The target is an archaeal nucleotidyltransferase domain-containing protein.

Target sequence: MQIIRDTVINEARKEGVKVKDIILFGSRARGDYKEDSDWDLLIVVGSSPDRESVRRLQYRIYRALSRNRIYCDIIVVSEEYYVKYKNIVGTIAYYAHQEGKRVE

Starting minibinder sequence: MKEIENLLNPKKRKELEKLVFDIVKDSRKELKRRGLTEKEIKGFYGLVYDSMMQIKNELGADAIVDNAMEYKTGVKKMLRVYAAKIKKARQ

Folding the sequences together gives this model.
């Protein structure tokens, strides 16, 4: 948990992006699926960065975590998106809100 | 999907068409791999439709296409939840 938080904040700082929240959710590892990704990581940022900046940050975080053998799907969304979508079934924000744990 | 398409400009209609096509294709492949029946697959499409309609009603139709990548990621999650529920019901 600590290494995830430190990595995310460090890579976001390098991209000039302010992290508002980090939510770990993911595959139903408790539900016996071998095909599931181990973890999903929703990173809530304080601005609405352009699409290319989002993709670059997602890639950088993915690589940095994989160097530590941590394999997560990385999803970056704005705080505005998270607030608006967290109650809409089928959205990534909904699943992070329902089953996620904040990475503190 | 016509209810949502009619609210979009032509460029965003094409984006919606591509999004829906990708979702249908990818979801069908994955649901078949997991052993779901045609009826169960159609049931999943209904859930995706309801989700898109909720976005349209609460945030507007543009929000679906403006956030298409995030939505595709969410649909993959919805698929896994749906498939797990179907398999539990079979037990």
């Amino acid at each position: 948990m600590q290494i995830i938080r430190d990595t995310v904040i460090n890579e976001a700082r390098k991209e000039g992006v302010k992290v508002k929240d980090i939510i770990l959710f993911g595959s139903r590892a408790r539900g016996d699926y071998k095909e599931d990704s181990d973890w999903d990581l929703l990173i809530v940022v304080g601005s609405s960065p352009d699409r290319e900046s989002v993709r670059r940050l997602q890639y950088r975080i993915y690589r940095a975590l994989s160097r530590n053998r941590i394999y997560c799907d990385i999803i970056v969304v704005s705080e505005e998106y998270y607030v608006k979508y967290k109650n809409i079934v089928g959205t990534i924000a909904y699943y992070a809100h329902q089953e996620g744990k904040r990475v503190e | 999907m016509k209810e949502i398409e009619n609210l979009l400009n032509p460029k965003k209609r094409k984006e919606l068409e591509k999004l829906v096509f990708d979702i249908v294709k990818d979801s069908r492949k994955e649901l078949k791999r997991r052993g779901l029946t045609e009826k169960e697959i159609k049931g999943f499409y209904g859930l995706v439709y309801d989700s898109m309609m909720q976005i349209k009603n609460e945030l507007g139709a543009d929000a679906i296409v403006d956030n298409a990548m995030e939505y595709k990621t969410g649909v993959k999650k919805m698929l896994r939840v749906y498939a797990a529920k179907i398999k539990k019901a079979r037990q």

Every structure and binding outcome here is a computer prediction rather than a measurement.

The first candidate carries D66G in the binder's fourth helix, where the backbone of D66 hydrogen-bonds to target R51. Relative to the starting design, D66G seems to leave predicted complex formation unaffected. Glycine makes no lasting contact with the target, which suggests that the bond contributes little. The starting design remains the running best.

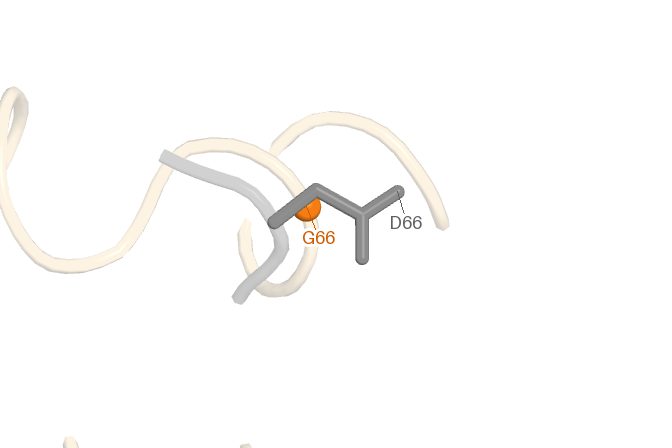
D66G, with the old residue in gray and the new in orange; target residues, blue in other close-ups, are too distant to appear. Dashes in these pictures mark polar contacts in a single prediction; the description keeps to bonds found in a majority of the models.

L59H changes a third-helix leucine that rests against target Y85 and I88. If I had to sum up its predicted effect in a word, it'd be better. Histidine lies against target K84 and Y85 and hydrogen-bonds to the K84 backbone. Elsewhere, binder E58 settles against target I88, while binder A63 loses its backbone hydrogen bond to target Y85. The advantage may come from a ring that can both pack and hydrogen-bond. L59H is carried forward.

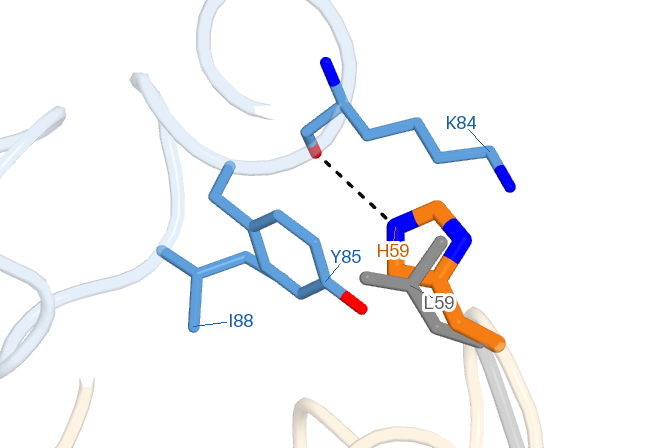
L59H with target K84, Y85 and I88.

M69D replaces a fourth-helix methionine that leans on target R51 and R55. Our model suggests that M69D enhances recognition of the target. Aspartate forms a salt bridge with target R55, and its negative charge probably suits this positive patch better than a greasy side chain does. The edit joins the running best.

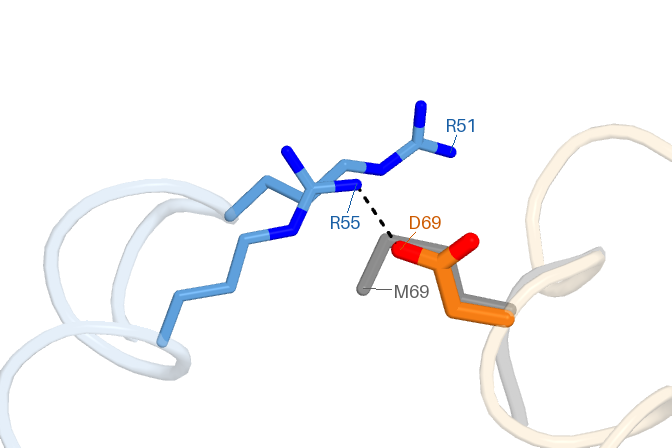
M69D beside target R51 and R55.

S51Y alters a third-helix serine that hydrogen-bonds to the backbone of target V89. With this edit, the binder ends up binding far worse in the prediction. The model cannot place it reliably on the target, so there are no new contacts to read. A serine so near the target's backbone probably leaves no room for an aromatic ring. Serine stays.

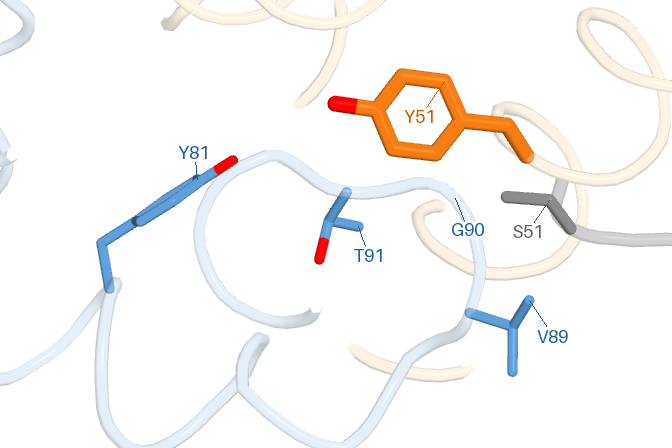
S51Y with target Y81, V89, G90 and T91.

One turn along, Q54T shortens a side chain that touches target I88. Following Q54T, this binder is expected to bind about as tightly as the running best. Threonine still reaches target I88, which may be all this position needs, although binder E58 loses touch with that residue. The edit is not kept.

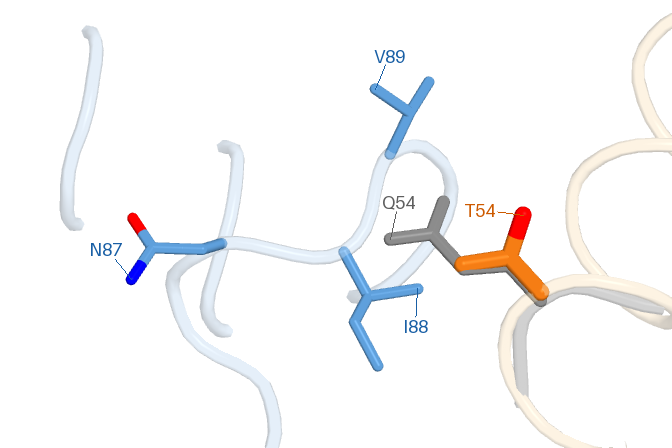
Q54T near target N87, I88 and V89.

Back in the fourth helix, T73W replaces a threonine that sits against target I75 and I92. Relative to the running best, T73W is predicted to favor complex formation. Tryptophan keeps those contacts and extends to the target's D73, while a backbone hydrogen bond between binder V75 and target G90 disappears. The broad ring likely covers enough extra surface to outweigh that loss. T73W is carried forward.

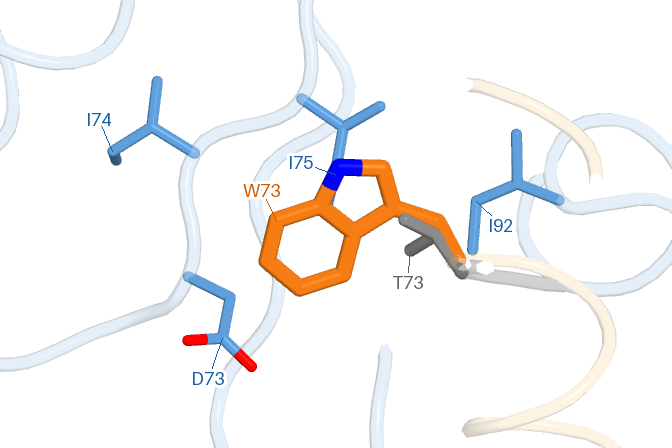
T73W with target D73, I74, I75 and I92.

K77L edits the next turn of that helix. The lysine lies along target F25 and Y95 and forms salt bridges with target D38, D40 and E99, despite the nearby positive charge of target R30. In a couple of words, the prediction for K77L is far worse. Leucine touches target F25, I92 and Y95, and binder R80 pairs with target D40. Losing the lysine's salt bridges probably costs more than these contacts return, so the edit is dropped.

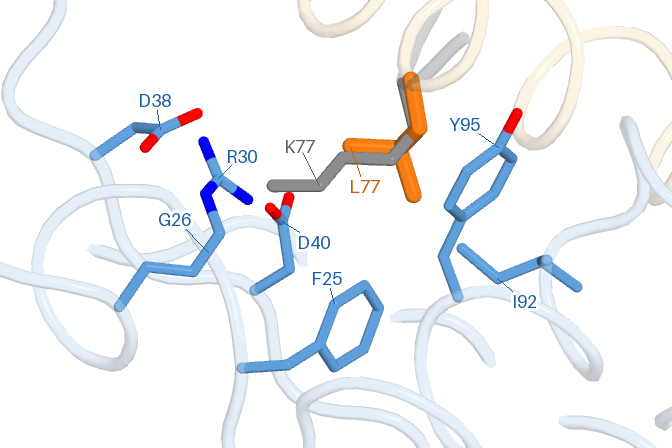
K77L among target F25, R30, D38, D40, I92 and Y95.

K77I puts isoleucine in place of the same lysine, with its aromatic and acidic partners. Our model suggests that K77I hinders recognition of the target. Isoleucine retains contact with target F25 and Y95, and binder R80 again bridges to target D40, but an uncharged side chain presumably serves the acidic cluster poorly. The running best is unchanged.

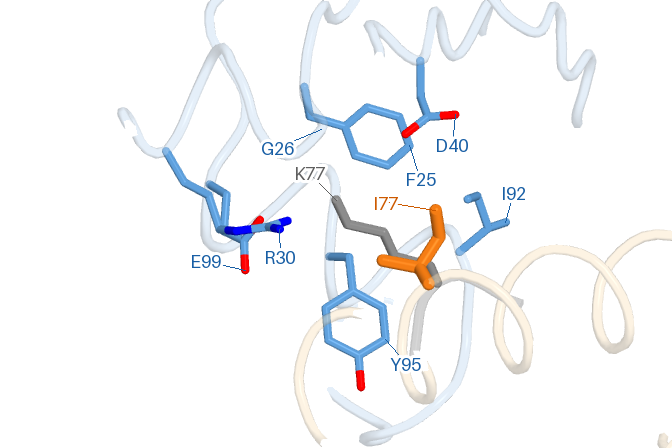
K77I among target F25, R30, D40, I92, Y95 and E99.

K77R offers those same target neighbors an arginine. As for this edit, the modelled binder ends up binding about as well as before. Arginine keeps the contacts with target F25 and Y95 and the salt bridge to E99, and remains near R30. It also touches target G26 and hydrogen-bonds to its backbone, while binder R80 takes up target D40. A positive charge on a long stem appears to be what counts. With no clear gain, lysine stays.

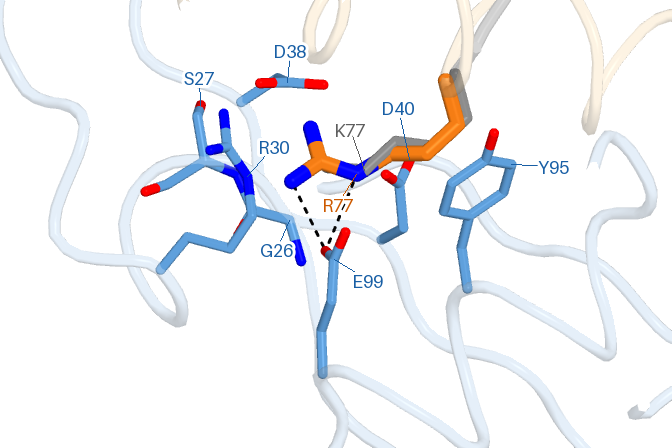
K77R among target G26, R30, D38, D40, Y95 and E99.

A63I enlarges a fourth-helix alanine that only grazes target Y85. Following A63I, this binder is predicted to bind much less tightly. No trustworthy bound arrangement emerges, so the reason is a guess: a bulky, branched side chain may keep the helix from settling against the target. Alanine is retained.

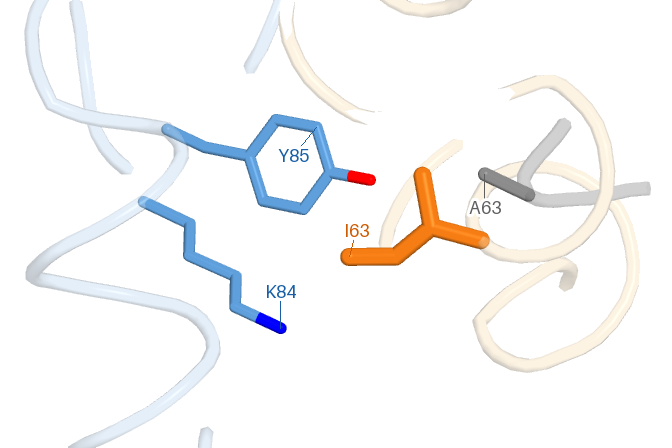
A63I beside target K84 and Y85.

M78V changes a fourth-helix methionine nestled against target G90 and Y95. Relative to the running best, M78V seems to strongly disfavor complex formation in the model. The binder's placement becomes too uncertain to assign contacts. Valine probably lacks the reach and flexibility to fill methionine's space, and it is also less at home in a helix. Methionine stays.

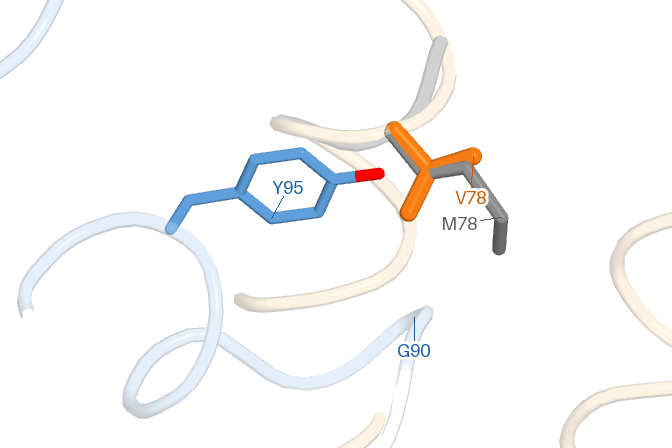
M78V beside target G90 and Y95.

E70L swaps out a fourth-helix glutamate that rests on target Y81 in the running best. My one-word summary of the computed result would be neutral. Leucine touches target V77 as well as Y81, and binder V75 regains its backbone bond with target G90. However, binder D66 loses its bond to target R51, and binder K77 its salt bridge to target E99. The gains and losses may simply cancel, and the edit is set aside.

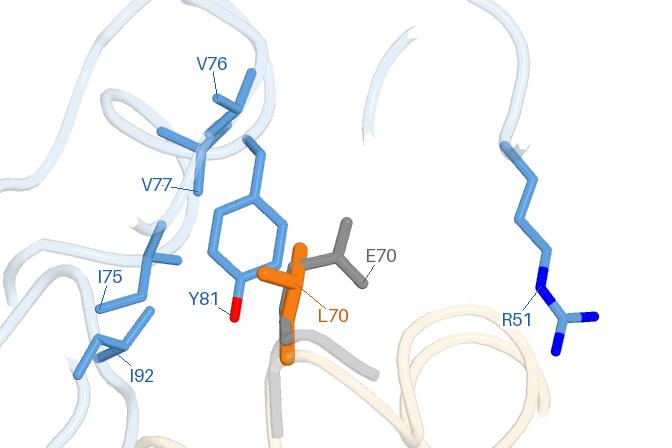
E70L with target R51, I75, V76, V77, Y81 and I92.

In the second helix, R33Q replaces an arginine that just brushes target D36. Our model suggests that R33Q has little effect on recognition of the target. Glutamine finds no stable partner, and the links from binder D66 to target R51 and from binder K77 to target E99 drop out here too. Position 33 looks peripheral, and the running best stands.

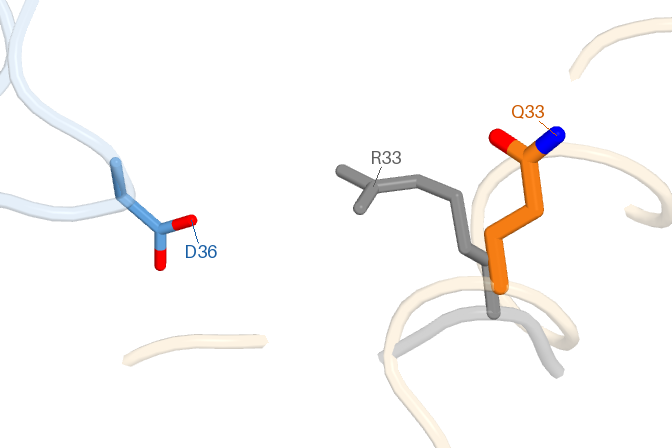
R33Q near target D36.

N67I changes a fourth-helix asparagine lying against target Y81. With isoleucine there, the binder ends up with worse predicted binding. The new side chain touches both Y81 and Y85 of the target, so the contacts alone don't explain the decline. Asparagine is kept.

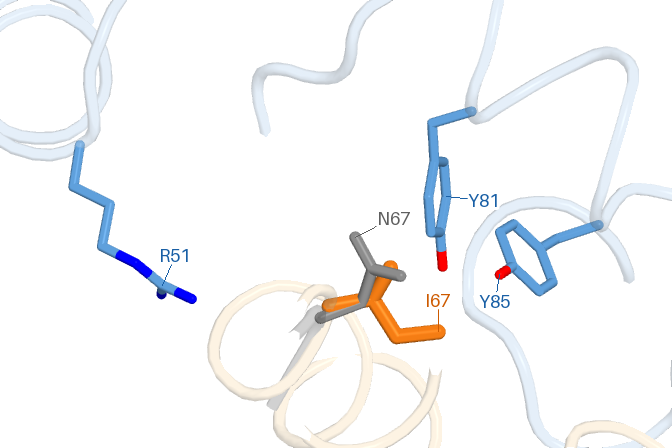
N67I with target R51, Y81 and Y85.

W73K replaces the binder tryptophan that spans target D73, I75 and I92. Following W73K, this binder is expected to hold the target less tightly. Lysine still touches the isoleucines but forms no salt bridge with target D73. Binder V75 recovers its backbone bond to target G90, while binder K77 presses against target D40 and loses its bridge to E99. A slender, charged chain likely covers this largely hydrophobic patch less well than a broad ring. Tryptophan stays.

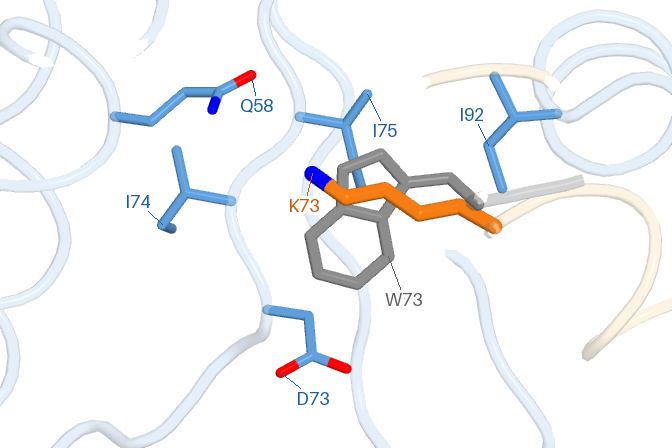
W73K with target Q58, D73, I74, I75 and I92.

K77F substitutes a ring for the binder lysine that contacts target F25 and Y95 and pairs with the nearby acids. Relative to the running best, K77F is predicted to disfavor complex formation. Phenylalanine meets target F25, D40, I92 and Y95, and binder R80 bridges to target D40. As with leucine and isoleucine, packing apparently cannot replace the missing charge, and the edit is dropped.

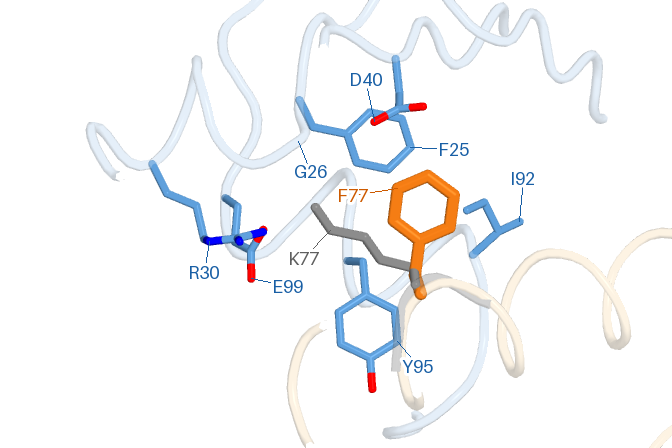
K77F among target F25, R30, D40, I92, Y95 and E99.

Y71L alters a fourth-helix tyrosine in only glancing contact with target G90. If I had to give this prediction one word, it'd be neutral. Leucine has no persistent contact with the target, suggesting that the ring adds little to the interface. The edit is not carried forward.

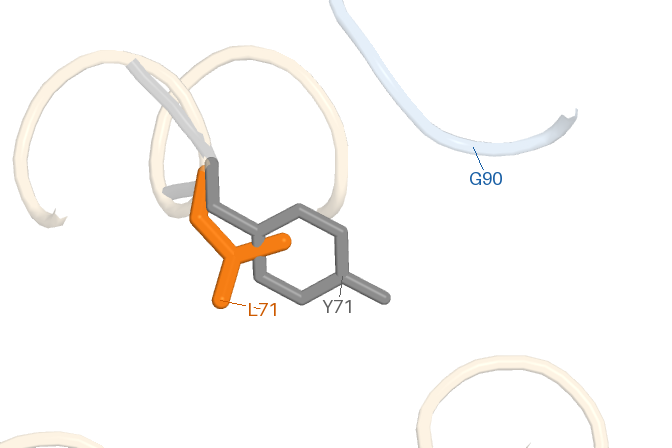
Y71L near target G90.

The best candidate overall combines L59H, M69D and T73W. It is predicted to bind far better than the starting design, and its interface is modelled with confidence.

Final sequence: MKEIENLLNPKKRKELEKLVFDIVKDSRKELKRRGLTEKEIKGFYGLVYDSMMQIKNEHGADAIVDNADEYKWGVKKMLRVYAAKIKKARQ

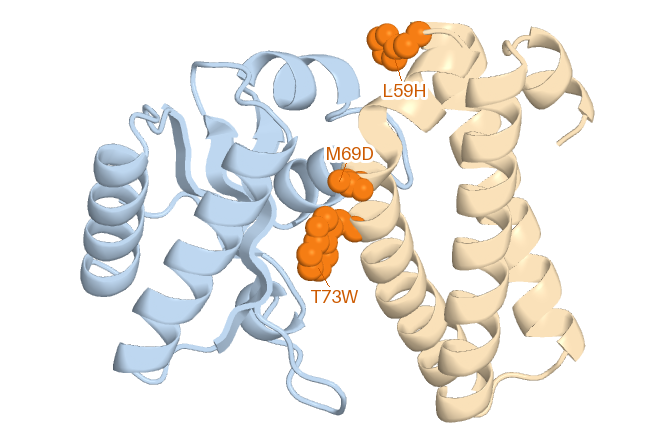
The whole final complex, with the target in pale blue, the binder in pale orange and the side chains from L59H, M69D and T73W as orange spheres.

So what does this target want? The predictions favor an interface carried mainly by the binder's third and fourth helices. Binder position 77 calls for lysine or arginine, which can lie along target F25 and Y95 while bringing a positive charge to the neighboring acids. Position 73 favors a broad aromatic ring over target I75 and I92, position 69 an acid facing target R55, and position 59 a histidine that both packs and hydrogen-bonds at target K84.

The predictions also favor keeping the binder's small S51 and A63, its long, flexible M78 and its polar N67, though each is compared with only one alternative. Binder positions 33, 54, 66, 70 and 71 tolerate the edits tried without clear benefit. The things to avoid, on this computed evidence, are bulk at 51 or 63, a short branched side chain at 78, isoleucine at 67, lysine in place of tryptophan at 73, and a hydrophobic replacement for the charge at 77.